# Fitting a nanobody to an archaeal thioredoxin

The surface around a thioredoxin's active site offers no deep pocket to fill. It presents greasy side chains and exposed backbone, so a binder has to cover the first while replacing the hydrogen bonds that water makes to the second. Here the target was thioredoxin from Thermoprotei and the binder was a nanobody. Every structure and outcome below was computed, and none was measured.

Target: MPSGVVQLTEANFDEYLGKYPLVIVDFWAEWCMPCKVYAPLFEELAKRYSGRAVFAKVNVDENPSIARRYSIMSIPTTIVFYKGREYERLIGLSPMNMMRLRNIIENLS

Starting nanobody: EVQLVESGGGLVQTGDSLRLSCAASGSISGLLYMAWFRQAPGKQRELVARVGNDGSTTYADFAKVRFTISRDTAKQTVYLQMSSLRPEDTAVYYCAVNLRYASYWGQGTQVTVSS

Computed backbone of the complex, before any changes:
């Protein structure tokens, strides 16, 4: 199981969803100010839950087909994939989303 | 939740002008800036111009002379005035708002510049 936050692209996105039961994806872009605030919090979660979930990032500007496939129209957006399917999506930066994400990981891992 | 609708795109000739508009519905409390981005086929999305909540502007090098960003605060609308258009300006143009907690963008409007 990979450690840290894995950068996913159109080339490997489906591989990771098929290979690991719990994959948590941060959708982001360079121009997105709240994404920059979110990134270190997401990395902290990746360290805390190392070995229990795969944490990944997708840059929506570099991967427009992935962004379109999941109808990503706002960022940061965190999607929890469980057994290759979208389980839940959390839009924006908020303490409530962080608590919800931790609860999901605890319940599914 | 914010929804953005771009308009004003179309097919024009080299040297023409176009004005793009983008209206935001919903609350834009916590606005940091509004912006225009563009994406040409096979290329990454790139900044064209942005205007901050304080009225400050930033332009990409290719846009500095030929394009002007402005906004109507009362209508929650941002504009991009494009002049002296060239074939290399052909792209889908996206409006974006950057808030403290999330950033949003619209579906885009196509601009095609023929020679």
């Amino acid at each position: 199981m990979p450690s840290g936050v894995v950068q996913l692209t159109e080339a490997n996105f489906d591989e990771y969803l098929g290979k690991y039961p719990l994959v948590i994806v941060d959708f982001w872009a360079e121009w997105c100010m709240p994404c920059k605030v979110y990134a270190p919090l997401f990395e902290e979660l990746a360290k805390r839950y190392s070995g229990r979930a795969v944490f990944a990032k997708v840059n929506v500007d570099e991967n427009p087909s992935i962004a379109r496939r999941y109808s990503i129209m706002s960022i940061p957006t965190t999607i929890v994939f469980y057994k290759g399917r979208e389980y839940e999506r959390l839009i924006g930066l908020s303490p409530m989303n962080m608590m919800r994400l931790r609860n999901i990981i605890e319940n599914l891992s | 939740e914010v929804q953005l609708v771009e308009s004003g795109g179309g097919l024009v000739q080299t040297g023409d002008s176009l004005r793009l508009s983008c209206a935001a519905s919903g609350s834009i409390s916590g606005l940091l800036y509004m912006a225009w981005f563009r994406q040409a086929p096979g290329k990454q999305r790139e900044l064209v111009a942005r205007v901050g909540n304080d009225g400050s502007t930033t332009y990409a090098d290719f846009a500095k002379v030929r394009f002007t960003i402005s906004r109507d605060t009362a209508k929650q609308t941002v504009y991009l005035q494009m002049s002296s258009l060239r074939p290399e300006d052909t792209a889908v143009y996206y409006c974006a708002v950057n808030l403290r907690y999330a950033s949003y963008w619209g579906q885009g409007t196509q601009v095609t510049v023929s020679s």

Numbering is sequential along each chain, not Kabat or IMGT. At the start, the binder's CDR3 lay along the target's backbone, while framework F37 and W105 met target W31 and framework R45 formed a salt bridge with target D61. Each mutant was built on, and compared with, the best design so far, called the template.

## N98D

Binder N98, in CDR3, hydrogen-bonded to the backbone of target W31 and M33 and rested against M33. Aspartate gave a predicted loss. It only grazed the target, and binder Y33 lost its bond to the W31 backbone, although binder Q107 reached target M73. Aspartate has asparagine's shape but cannot donate a side-chain hydrogen bond and is costly to desolvate, which probably explains the result.

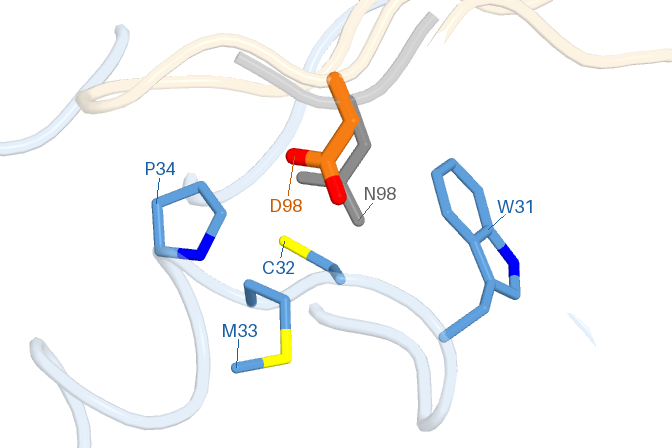
Binder N98D beside target W31, C32, M33 and P34, with the old side chain gray, the new one orange and the target blue. These views use one predicted model apiece and draw its polar contacts as dashes; only those that persist from model to model count as bonds in the text.

## I28L/Y104P

Binder I28, in CDR1, had no lasting target contact, while Y104, in CDR3, lay against target S74. The pair brought a predicted gain and became the template. L28 stayed clear of the target, P104 kept the S74 contact, and framework Q39 now met target P64. Proline may have stiffened the backbone between binder S103 and W105, both bonded to the target's main chain, but neither replacement was tested alone.

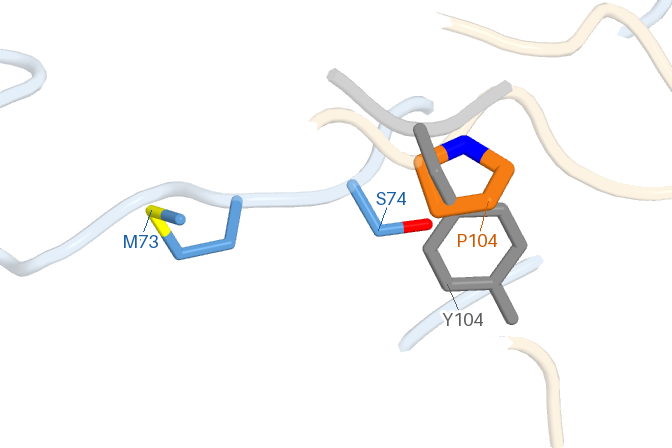
Binder Y104P near target M73 and S74.

## R100M/S103K

Binder R100 only brushed target P34. Binder S103 sat against target W31 and C32 and paired its backbone with target I75. The predicted loss was large, and no reliable pose emerged. Lysine may have been too long and charged for serine's spot, though removing the arginine could also have been responsible.

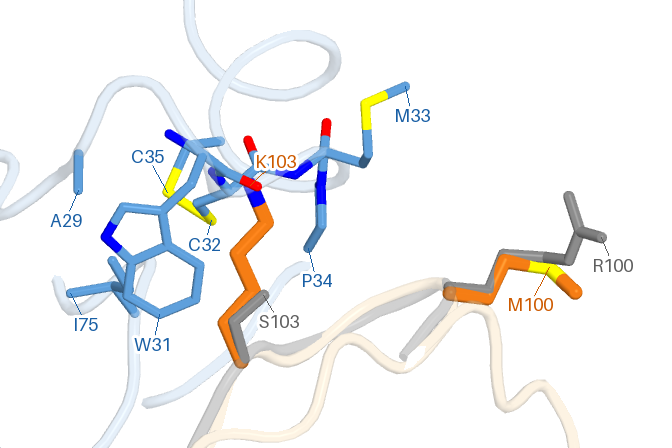
Binder R100M/S103K laid onto the template's pose near target W31, C32, P34 and I75.

## Y33L/P104N

Binder Y33, in CDR1, hydrogen-bonded to the backbone of target W31, and binder P104 touched target S74. This mutant suffered a large predicted loss and could not be placed with confidence. It gave up both an aromatic ring near W31 and proline's rigidity, and either might have mattered.

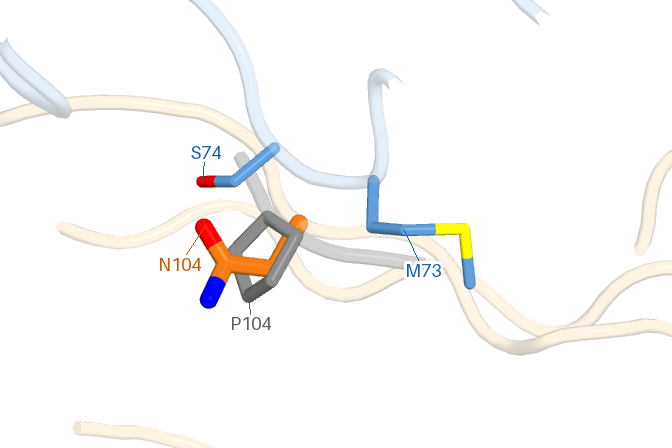
Binder P104N laid onto the template's pose beside target M73 and S74.

## Y33Q/N98R

Binder Y33 and N98 both bonded to the backbone of target W31, and N98 also engaged target M33. Replacing them produced a large predicted loss, with no dependable complex. Glutamine and arginine can both donate hydrogen bonds, so the trouble was plausibly their reach, shape or charge.

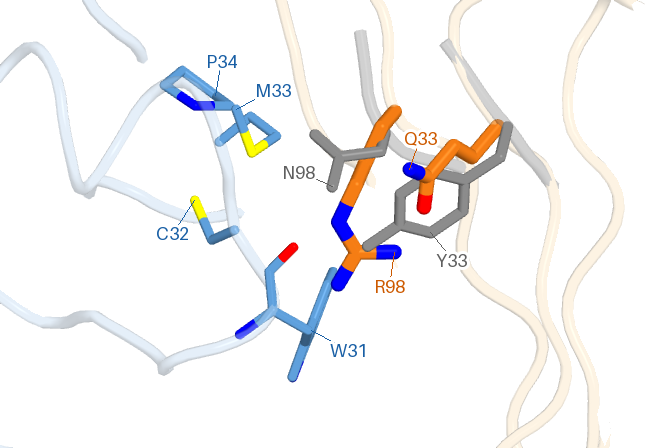
Binder Y33Q/N98R laid onto the template's pose near target W31, C32, M33 and P34.

## N98G/L99F

Binder N98 held the target's W31 and M33 backbone, whereas its neighbor L99 just skimmed target P34. A predicted loss followed. G98 made no steady contact and F99 remained peripheral. Binder L32 also left target M33, A96 left target W31, and S103 left target C32. Together with N98D, this suggested that the asparagine helped seat the surrounding residues, though F99 may have contributed.

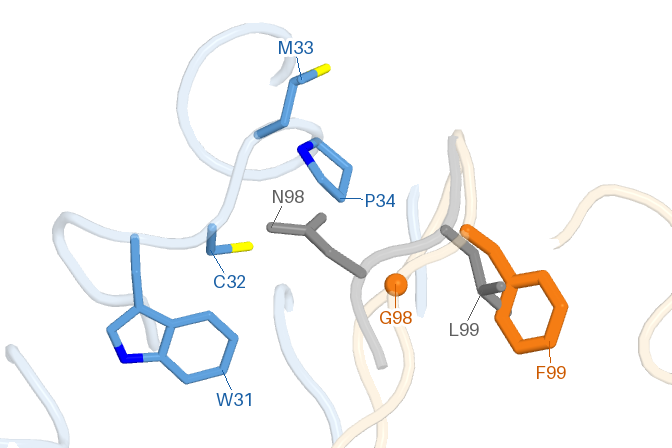
Binder N98G/L99F near target W31, C32, M33 and P34.

## Y101W/S103R

Binder Y101 and S103 made backbone hydrogen bonds to target L93 and I75, respectively, with the serine tucked against target W31 and C32. The outcome was a large predicted loss, without a trustworthy pose. Backbone pairing needs a close approach, which either bulkier side chain could have blocked.

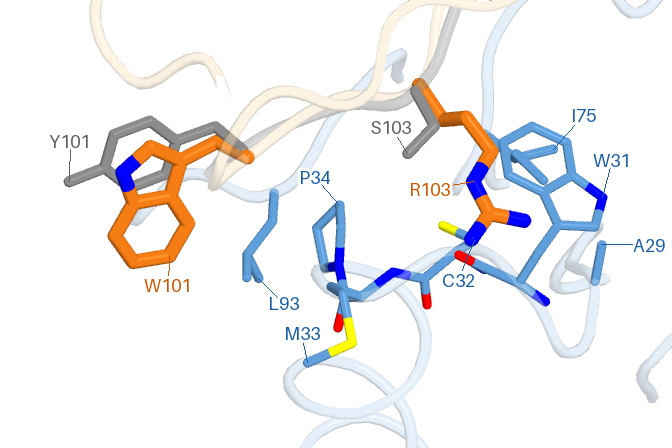
Binder Y101W/S103R laid onto the template's pose near target W31, C32, I75 and L93.

## S103W

This replacement changed only the binder serine that lay against target W31 and C32 and bonded to I75. It caused a large predicted loss. W103 kept those contacts and added target P34, and binder Y101 settled against target L93. However, binder Q39, R45 and A96 lost their packing on target P64, D61 and W31, respectively. The indole probably levered the rest of the nanobody out of position. A size limit here would also fit the lysine and arginine mutants.

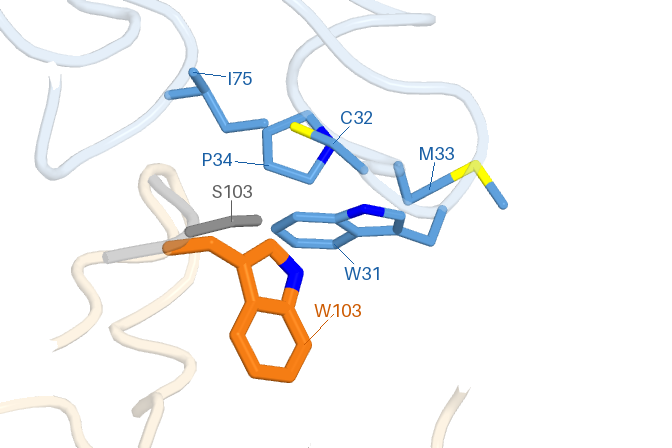
Binder S103W among target W31, C32, M33, P34 and I75.

## L32V/P104F

Binder L32, in CDR1, leaned on target M33, and binder P104 on target S74. The prediction was a loss. Both new residues kept those contacts, but binder Q39 left target P64 and binder N98 lost its bond to the target M33 backbone. The Q39 contact had arrived with the proline, hinting that position 104 influenced the binding angle, although valine's share was unresolved.

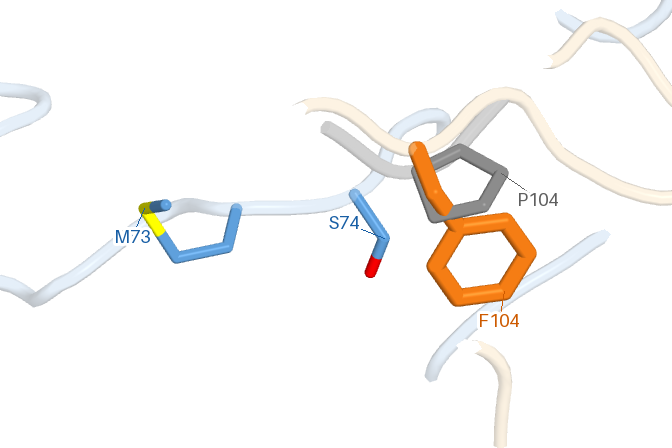
Binder P104F beside target M73 and S74.

## A102Q

Binder A102, in CDR3, lightly touched target P34, S74, I75, P76 and G92. Glutamine left predicted binding essentially unchanged, and the template was kept. Q102 formed a hydrogen bond to target S74, which perhaps only repaid the cost of desolvating and ordering a flexible side chain.

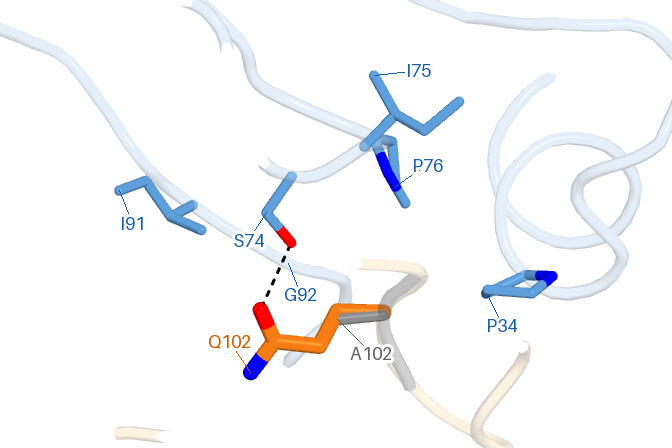
Binder A102Q near target P34, S74, I75, P76 and G92.

## L32M/Y33F

Binder L32 contacted target M33, while binder Y33 bonded to the backbone of target W31. This combination yielded a predicted gain and was carried forward. Binder M32 still met target M33, F33 now packed against W31, and binder R45 gained a backbone hydrogen bond to target D61. The tyrosine's hydroxyl was evidently dispensable. Ring packing may have served better, but the methionine could share the credit.

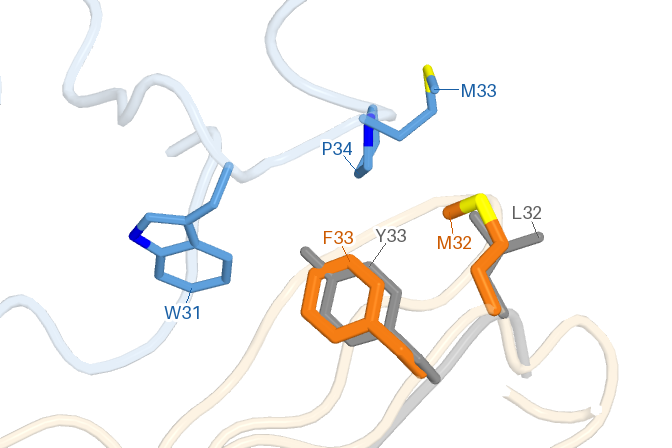
Binder L32M/Y33F next to target W31, M33 and P34.

## L99F/P104E

Binder L99 was at the fringe of target P34, and binder P104 rested on target S74. A large predicted loss resulted. The new side chains made much the same contacts, and binder R45 gained a salt bridge to target D61, while binder N98 lost its bond to target W31. These shifts hardly explained so large a drop. Still, every mutant that removed the proline had lost ground, always alongside another replacement.

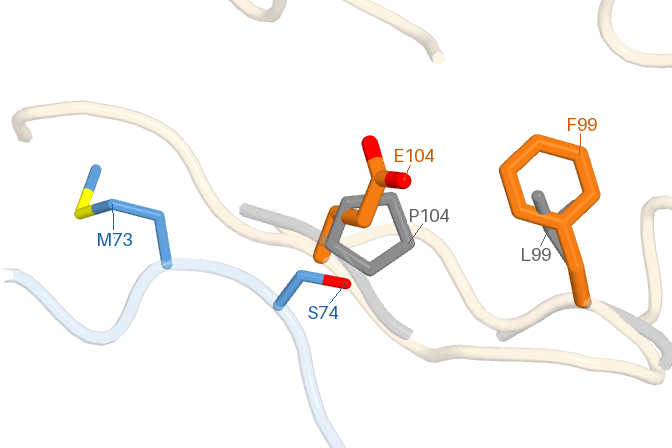
Binder P104E beside target M73 and S74.

## M32S

Binder M32 lay against target M33. Shortening it to serine gave a predicted gain, making this the new template. S32 scarcely reached M33, binder Y101 now packed on target L93, and binder N98 lost its bond to target W31. Hydrophobic bulk was therefore unnecessary at position 32. The smaller residue may have let CDR3 settle toward L93, though the contacts did not establish that.

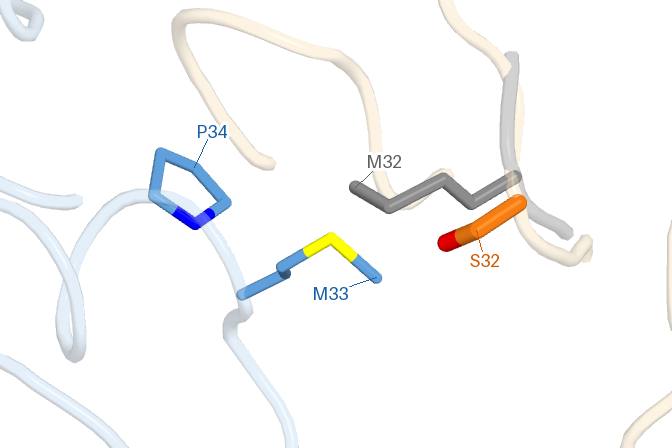
Binder M32S near target M33 and P34.

## Y101D/S103R

Binder Y101 both packed on and backbone-bonded to target L93, while binder S103 adjoined target W31 and C32 and paired with I75. The model returned a large predicted loss and no credible pose. Aspartate would be a poor partner for leucine, but crowding at position 103 might have sufficed by itself.

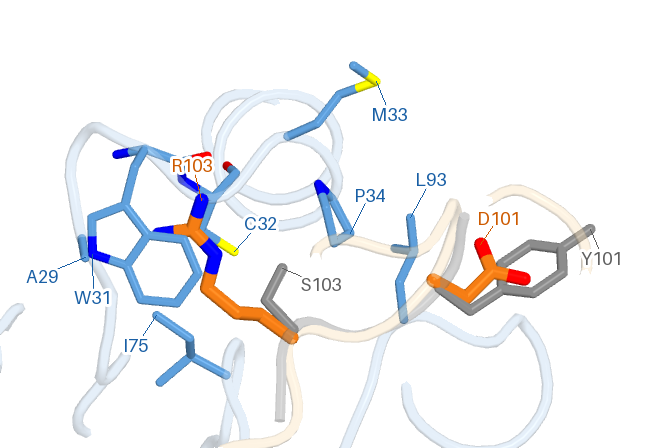
Binder Y101D/S103R laid onto the template's pose near target W31, C32, I75 and L93.

## R100F/Y101V

Binder R100 made glancing contact with target P34, and binder Y101 engaged target L93 by packing and backbone bonding. Here the predicted loss was large, and the binder's placement became uncertain. Branched valine could have distorted the loop or covered L93 poorly, but its effect could not be separated from that of phenylalanine.

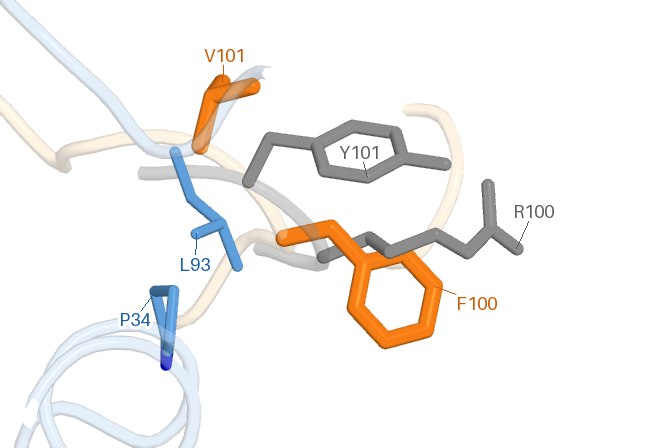
Binder R100F/Y101V laid onto the template's pose near target P34 and L93.

## R100I

Binder R100, whose only contact was a light one with target P34, was replaced alone. The result was a large predicted loss, with no convincing pose. Target contacts did not explain it. Since the methionine and phenylalanine mutants also lost their poses, arginine may have supported the loop's shape or supplied a useful charge.

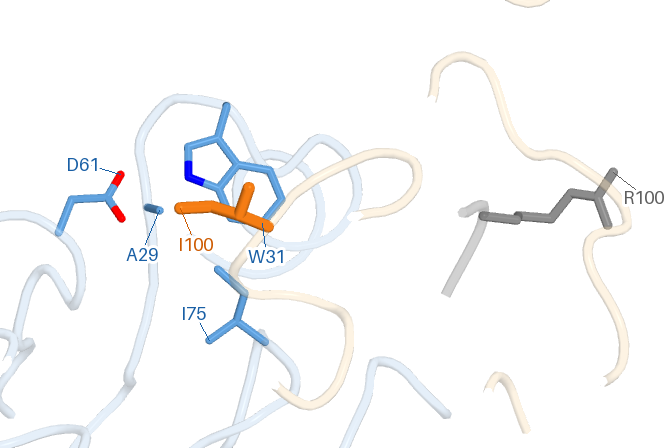
Binder R100I laid onto the template's pose, with target A29, W31, D61 and I75 drawn.

## The resulting design

The best design was the M32S mutant, carrying I28L/L32S/Y33F/Y104P relative to the start. It showed a large predicted gain over the starting nanobody and a confidently modelled interface.

Final nanobody: EVQLVESGGGLVQTGDSLRLSCAASGSLSGLSFMAWFRQAPGKQRELVARVGNDGSTTYADFAKVRFTISRDTAKQTVYLQMSSLRPEDTAVYYCAVNLRYASPWGQGTQVTVSS

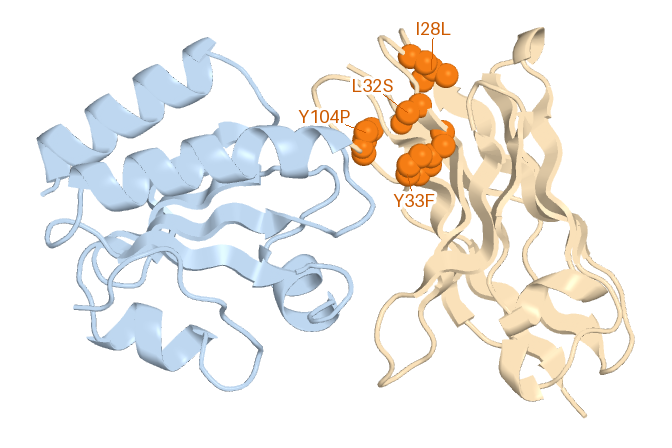
The final complex, with the target pale blue, the binder pale orange and the side chains that differ from the start as orange spheres.

## What this target wants

The predictions favor nonpolar cover for target W31, supplied by binder F33, F37, A96 and W105, together with backbone pairing from binder Y101, S103 and W105 to target L93, I75 and M73. At the edge, binder R45 paired with target D61, and binder Q39 met target P64 and R68. The framework positions were never varied, so their roles rest on contacts alone.

Within CDR3, the predictions favor a neutral amide at 98 to bond to target M33, arginine at 100 and a small residue at 103. Tyrosine at 101, proline at 104 and phenylalanine at 33 in CDR1 were also favored, though only in combined replacements. Position 32 did better with serine than methionine, and 102 tolerated glutamine. The things to avoid are bulk at 103, an acid at 98 and a hydrophobic replacement at 100, however little that arginine appears to touch.